Scientist: The target is SirA, the sporulation inhibitor of replication protein from Bacillaceae: MRNYDIYLIEKEVAFHYFGREQVLYHFFVEASRPVPSLVEIIDRQYKYITRTIPFHVFDYHMNKIDSKQKGFKMKKEKQQLTIYSTGSRAVVTNKGRRLSLISTGSFEAEILVFEHLRKIESSFLAVDLEGNSIGWLSPIKQAHYI

The starting design is a 64-residue minibinder: MSAFSGERFIVLFFKNGSAVIYPISKKGIIEPIDSSNKVDYESLDDDDKELYDKLIEYVKELKK

Co-folded model of the target and the binder:
């Protein structure tokens, strides 16, 4: 079982911290269980660096995937989308500024989720708190305006 | 970076593109040698100054 917290990072922040994802990782570790006296400032920071995830747009894009294309089945609930394939399952739960992804079995279902998230926005960041890892779902645009 | 059991990191991101990273251990604050902790206070806007001041106040409490 794999657990990911997925955030939509403000483009300016993503630009500044590309290559320094360790800083973002440490922020999200603390934000998951903040020091009580710093809760307010951490919450202000959380809202500064993240955006509300357009879950309805993601859900719409996932529904356009014909199940016969890759043999996926999908189950929709109010704030949750479950994707099934042979040997894989991904449960995506909308938390507003965060998606919770629980992935089991092989990787096909979670890869489908990642593929469709990165079609919506380029600055999605996946955090695996248990595996101490962090990564962008797509390459951050490194072309600088010259 | 030193990540030991019980260690925490307080991170603030500022609008001028700088950040503060304060590792917190059972022995107190360990200031990283990374230049990101060398924030130019005068370059911060009023909101970011407030955030920085609150963090420094917390750090001072921790050192007591």
């Amino acid at each position: 079982m794999r657990n990911y917290d997925i955030y939509l990072i403000e483009k300016e922040v993503a630009f500044h911290y590309f290559g320094r994802e360790q800083v973002l990782y440490h922020f999200f570790v603390e934000a998951s269980r903040p020091v009580p006296s710093l809760v307010e400032i951490i919450d202000r920071q959380y809202k500064y660096i993240t955006r509300t995830i357009p879950f309805h747009v993601f859900d719409y894009h996932m529904n356009k995937i014909d199940s016969k294309q890759k043999g996926f089945k999908m189950k929709k609930e109010k704030q949750q989308l479950t994707i099934y394939s042979t040997g894989s399952r991904a449960v995506v739960t909308n938390k507003g500024r965060r998606l919770s992804l629980i992935s089991t079995g092989s990787f096909e279902a979670e890869i489908l989720v990642f593929e469709h998230l990165r079609k919506i926005e380029s600055s999605f960041l996946a955090v695996d708190l248990e595996g101490n890892s962090i990564g962008w779902l797509s390459p951050i645009k490194q072309a600088h305006y010259i | 970076m030193s990540a030991f059991s019980g260690e925490r990191f307080i991170v603030l991101f500022f609008k001028n593109g700088s950040a503060v990273i304060y590792p917190i251990s059972k022995k107190g604050i360990i200031e990283p040698i990374d230049s990101s902790n060398k924030v130019d206070y005068e370059s911060l806007d009023d909101d970011d100054k407030e955030l920085y001041d609150k963090l420094i106040e917390y750090v001072k409490e921790l050192k007591k």

How does it sit on SirA?

Colleague: Every structure and binding outcome here comes from prediction, not measurement. The binder's first strand lies across a mostly helical surface, running from R8, which pairs with SirA's E30, to F13, which nestles among aromatic and aliphatic side chains. Its second strand meets the target's Y17 and V23, and its second helix rests along the target's stretch from V35 to R44.

Scientist: What is the expected effect of the binder mutation G17N?

Colleague: It is expected to enhance binding. G17, on the second strand, only grazes SirA's H16, Y17 and R20. Asparagine lies against H16 and forms a hydrogen bond with it, so the gain probably comes from engaging a surface that glycine leaves unused. This design becomes the parent.

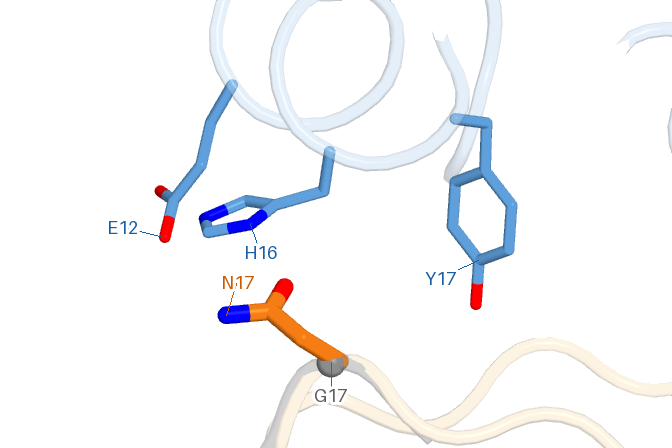
G17N is shown near SirA's E12, H16 and Y17, with the old side chain in gray, the new one in orange and target residues in blue. In every panel, a dashed line is a polar contact in that particular model; the discussion ignores those that don't recur across predictions.

Scientist: If that parent carried S18L, would binding get stronger?

Colleague: No, it is predicted to weaken. S18, next along the strand, has a backbone hydrogen bond to the target's Y17, whereas leucine hardly meets that residue. Leucine has the same backbone groups, so its bulk may be shifting the strand. S18 stays.

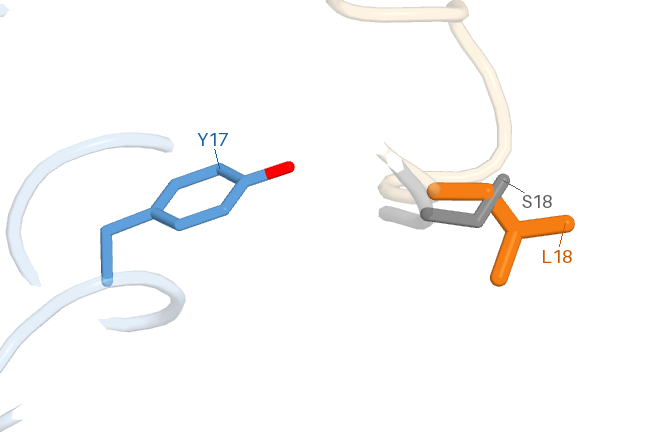
S18L is shown beside SirA's Y17.

Scientist: Is S2E+A19E+P23E deleterious to binding?

Colleague: No, it is predicted to be highly advantageous. On the second strand, A19 simply rests against SirA's Y17. Glutamate keeps that contact, adds a hydrogen bond to Y17 and forms a salt bridge with the target's R20, although the binder's V11 loses touch with SirA's H26. Positions 2 and 23 have no lasting target contact before or after. A19E is therefore the likeliest source of the gain, but it is not isolated. All three mutations pass into the new parent.

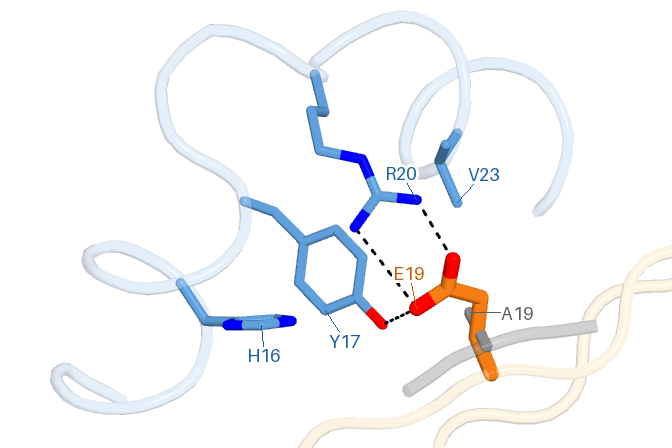
A19E is shown with SirA's H16, Y17, R20 and V23.

Scientist: Is L51I harmful or helpful to the complex?

Colleague: Harmful, by the prediction. Either side chain reaches from the second helix to SirA's I41 and R44, and the binder's L12 even gains contact with I41, so the contacts don't explain the loss. Isoleucine branches close to the backbone and may suit the helix less well. The parent keeps L51.

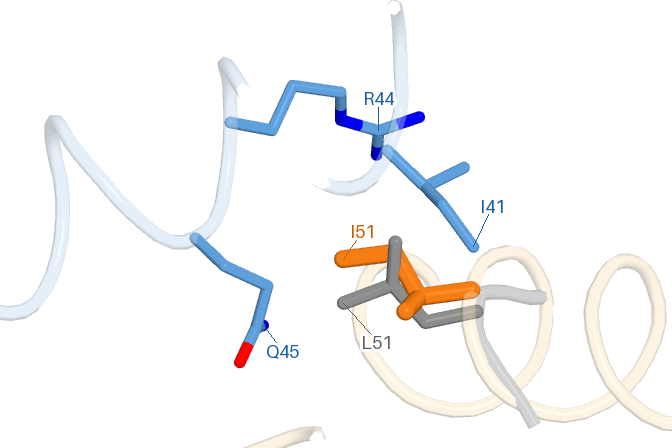
L51I is shown with SirA's I41, R44 and Q45.

Scientist: What should we expect from F9Y+V11P+D47E?

Colleague: Binding is expected to diminish sharply. In the parent, F9 and V11 of the first strand lie against SirA's H26 and F27 respectively, while D47 on the second helix skims its R44. The variant cannot be placed reliably, so its contacts are unknown. Proline lacks a backbone NH and tends to disrupt strands, which makes V11P a suspect, but this design cannot separate the three. None is kept.

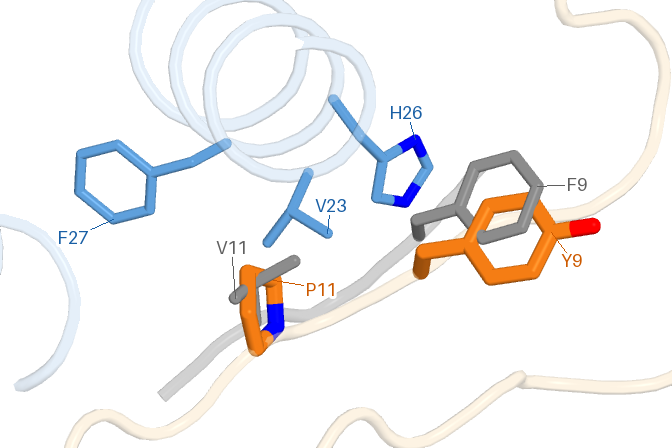
V11P and F9Y are shown with SirA's V23, H26 and F27.

Scientist: Would F9Y alone make binding stronger?

Colleague: No, predicted binding stays about the same. Both rings rest on the target's H26, and the added hydroxyl seems to bring neither benefit nor penalty. The parent retains F9.

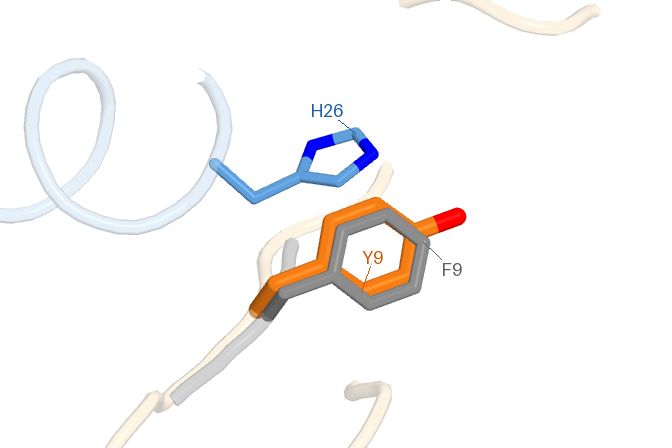
F9Y is shown beside SirA's H26.

Scientist: Is M1Q+V11P+L51I deleterious?

Colleague: Yes, severely so in the prediction. Position 1, in a loop, has no stable contact either way, and I51 meets the same target residues as leucine. P11 still touches SirA's F27 and adds H26, but other contacts go: the binder's R8 loses its hydrogen bond to the target's R33 backbone, F13 parts from the target's I49, and E19 no longer lies against the target's Y17. Proline may be distorting the strand, on top of the predicted cost of L51I. The parent is unchanged.

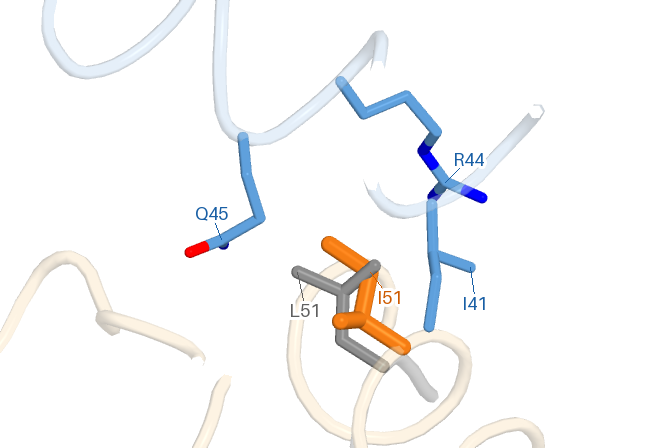
The L51I mutation of this design is shown with SirA's I41, R44 and Q45.

Scientist: Is D47E by itself harmful or helpful?

Colleague: Neither; it is computed to be roughly neutral. Aspartate scarcely reaches SirA's R44, and the longer glutamate makes a salt bridge with it. That may add little because the binder's E50 already pairs with R44. D47 stays. With F9Y and D47E each neutral alone, V11P looks more likely to be the trouble in their joint design.

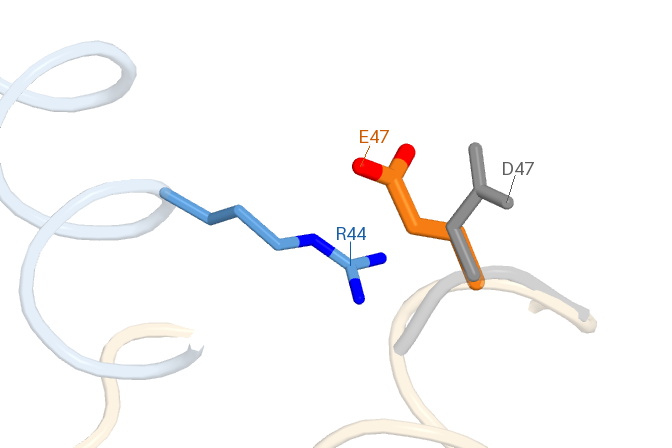
D47E is shown beside SirA's R44.

Scientist: What is the expected effect of S35P?

Colleague: It is expected to have essentially none. Position 35 is in the binder's first helix, where neither serine nor proline holds a contact with SirA. Any local change apparently leaves the interface alone. The mutation is not carried forward.

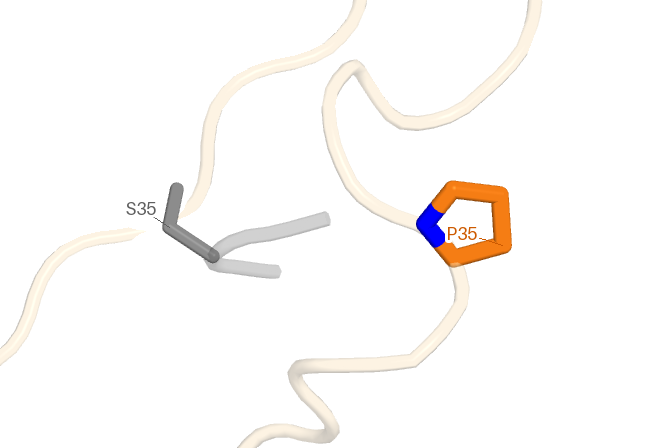
S35P is shown with the old binder laid onto the new pose and no target residue near enough to draw.

Scientist: If the binder carried F13Y+F14M+E19G, would it bind more strongly?

Colleague: No, it is predicted to bind far more weakly. The parent's F13 is surrounded by SirA's Y17, V23, L24, F27, Q45, Y48 and I49, while its neighbour F14 only brushes Y48. The variant has no trustworthy placement, so any explanation is inference. Tyrosine may push a hydroxyl into a largely nonpolar pocket, and glycine has no side chain to replace E19's bonds to the target's Y17 and R20. The blame cannot be divided, and all three are dropped.

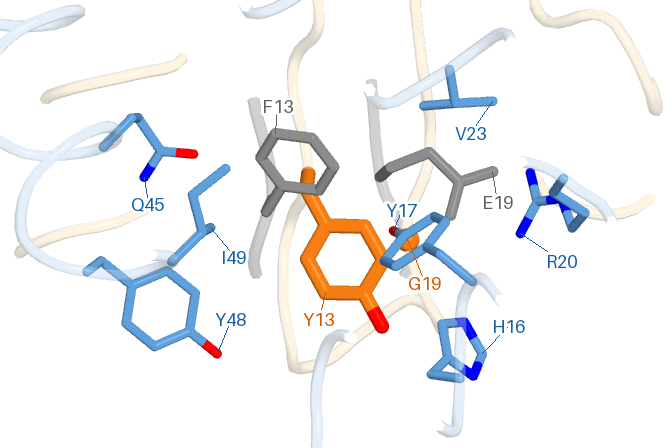
F13Y and E19G are shown with the variant laid onto the parent's pose, among SirA's H16, Y17, R20, V23, Q45, Y48 and I49.

Scientist: Is I10Y deleterious to binding?

Colleague: Yes, the predicted loss is large. I10, on the first strand, fits against SirA's E30 and L38. Tyrosine touches both too, but the adjacent V11 loses its contact with the target's F27. The ring may be too big for the space and lever the strand away. I10 stays.

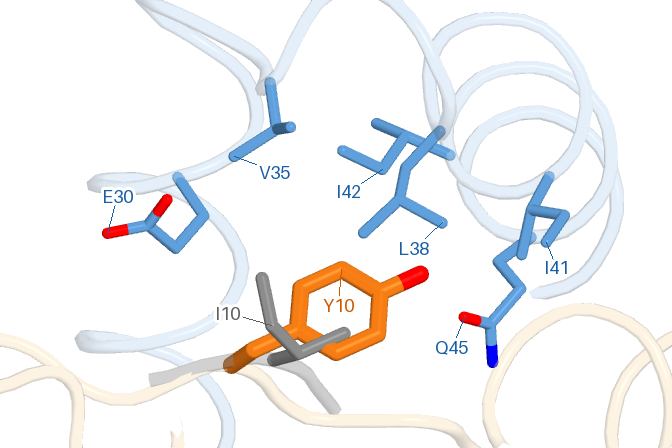
I10Y is shown with SirA's E30, V35, L38, I41, I42 and Q45.

Scientist: Does F9K harm or help the complex?

Colleague: It is predicted to harm it. Lysine still lies against SirA's H26, and the binder's R8 and V11 even pick up contacts with the target's V35 and H26 respectively. Since tyrosine is tolerated here, a flat aromatic ring probably suits that histidine better than a flexible, charged chain. The parent keeps F9.

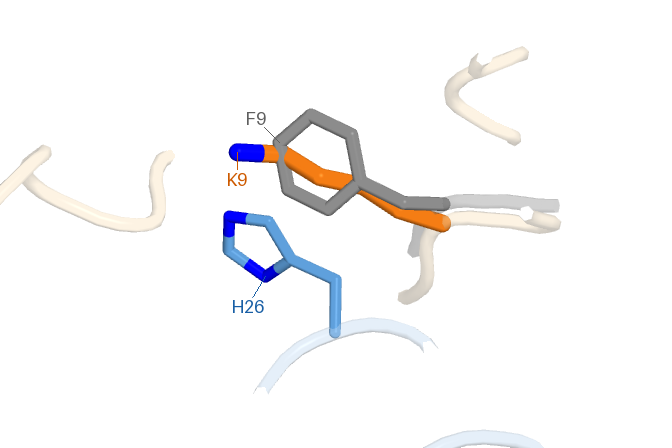
F9K is shown beside SirA's H26.

Scientist: How is I10L expected to affect binding?

Colleague: It is expected to diminish it. Leucine meets the target's E30 and L38 just as isoleucine does, so the contacts give no reason. Both leucine and tyrosine lack isoleucine's beta branch, which favors strands and may give a closer fit here. Isoleucine remains.

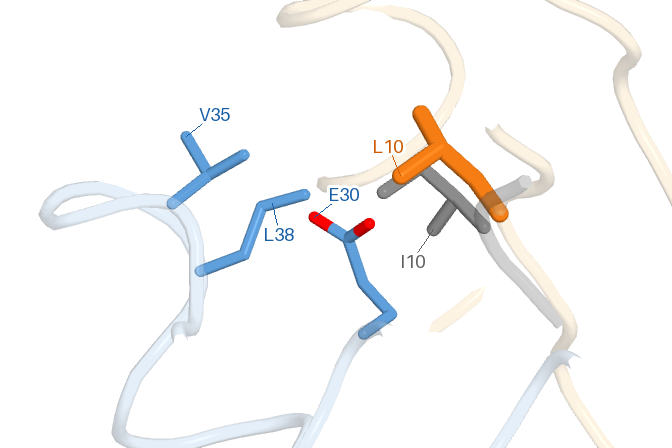
I10L is shown with SirA's E30, V35 and L38.

Scientist: Would R8S+V11L+D47F strengthen binding?

Colleague: No, modelled binding weakens greatly, and no dependable arrangement of the complex emerges. Serine cannot reproduce R8's salt bridge to SirA's E30. Leucine adds bulk where V11 meets the target's F27, and phenylalanine removes a negative charge near its R44. Any of these could contribute, and none is adopted.

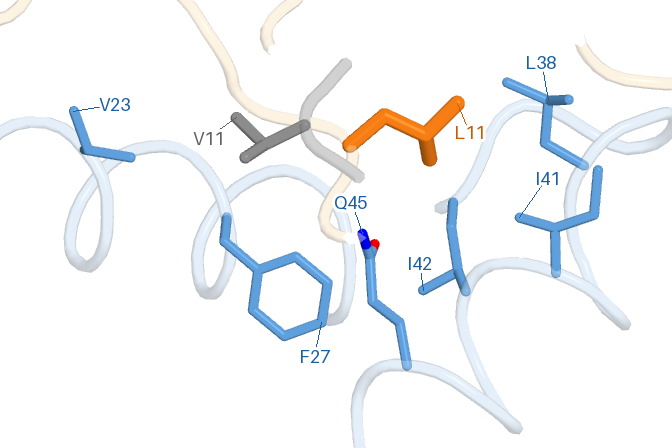
V11L is shown with SirA's V23, F27, L38, I41, I42 and Q45.

Scientist: Is R8T deleterious?

Colleague: Yes, it is predicted to be strongly deleterious. Arginine both pairs with SirA's E30 and hydrogen-bonds to the backbone of its R33, whereas threonine keeps no hold on the target. The binder's E19 also stops resting on the target's Y17. New contacts appear, from the binder's V11 to SirA's H26 and E30 and from its S36 to SirA's R20, but they apparently cannot make up for arginine's reach and charge. R8 stays.

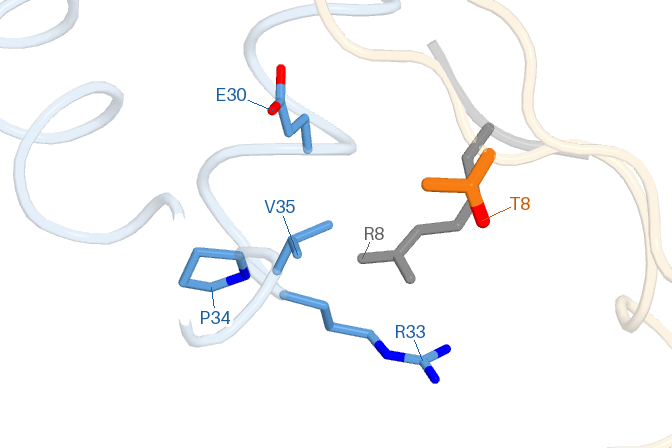
R8T is shown with SirA's E30, R33, P34 and V35.

Scientist: Is S18D harmful or helpful?

Colleague: Very harmful, according to the prediction. In this parent S18 only grazes SirA's Y17, as does aspartate, while the binder's I10 loses contact with the target's E30. The local contacts don't account for so large a drop. Since leucine also fares worse, a small, uncharged residue may be what keeps this part of the binder in shape. The parent is unchanged.

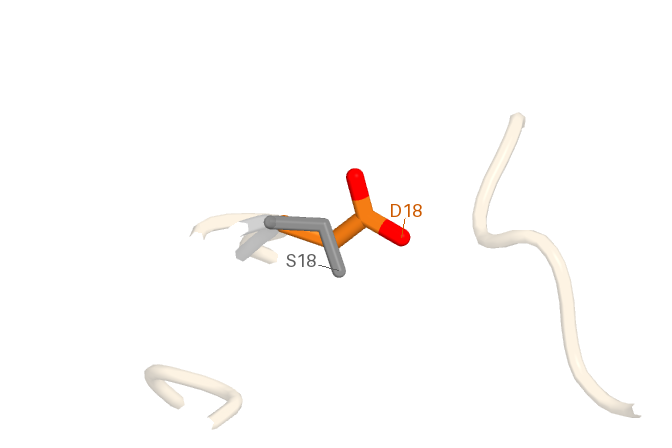
S18D is shown with no target residue close enough to draw.

Scientist: Which design is best overall?

Colleague: The one carrying S2E+G17N+A19E+P23E, which is predicted to bind far better than the start and has a confidently modelled interface: MEAFSGERFIVLFFKNNSEVIYEISKKGIIEPIDSSNKVDYESLDDDDKELYDKLIEYVKELKK

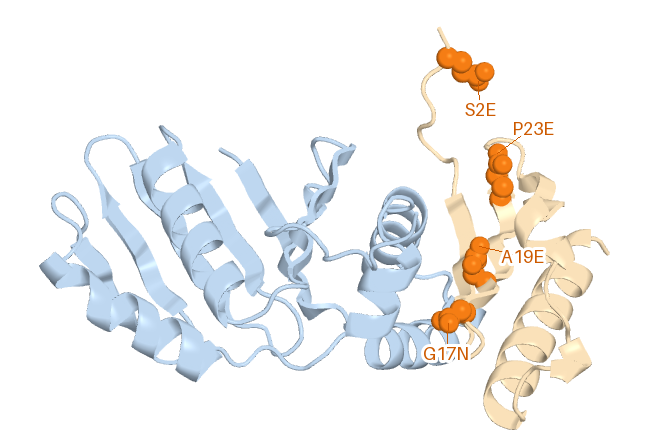
The whole final complex is shown with SirA in pale blue, the binder in pale orange and the side chains that differ from the start as orange spheres.

Scientist: So what does SirA want from a binder?

Colleague: The predictions favor a first strand with arginine at 8 for the target's E30 and R33 backbone, an aromatic ring at 9 for its H26, and isoleucine at 10 against its E30 and L38. They also support keeping V11 on SirA's F27 and F13 in the nonpolar pocket, though those two change only alongside other mutations.

On the second strand they favor polar partners: asparagine at 17 for the target's H16 and, probably, glutamate at 19 for its Y17 and R20, with serine between them. On the second helix, leucine at 51 is preferred to isoleucine against SirA's I41 and R44, and an extra salt bridge from position 47 brings no clear gain.

They argue against a short, neutral side chain at 8, lysine at 9, leucine or tyrosine at 10, leucine or aspartate at 18 and, most likely, proline within the first strand. A replacement can touch the same target residues and still lower predicted binding, so its shape and its fit to the backbone need attention too.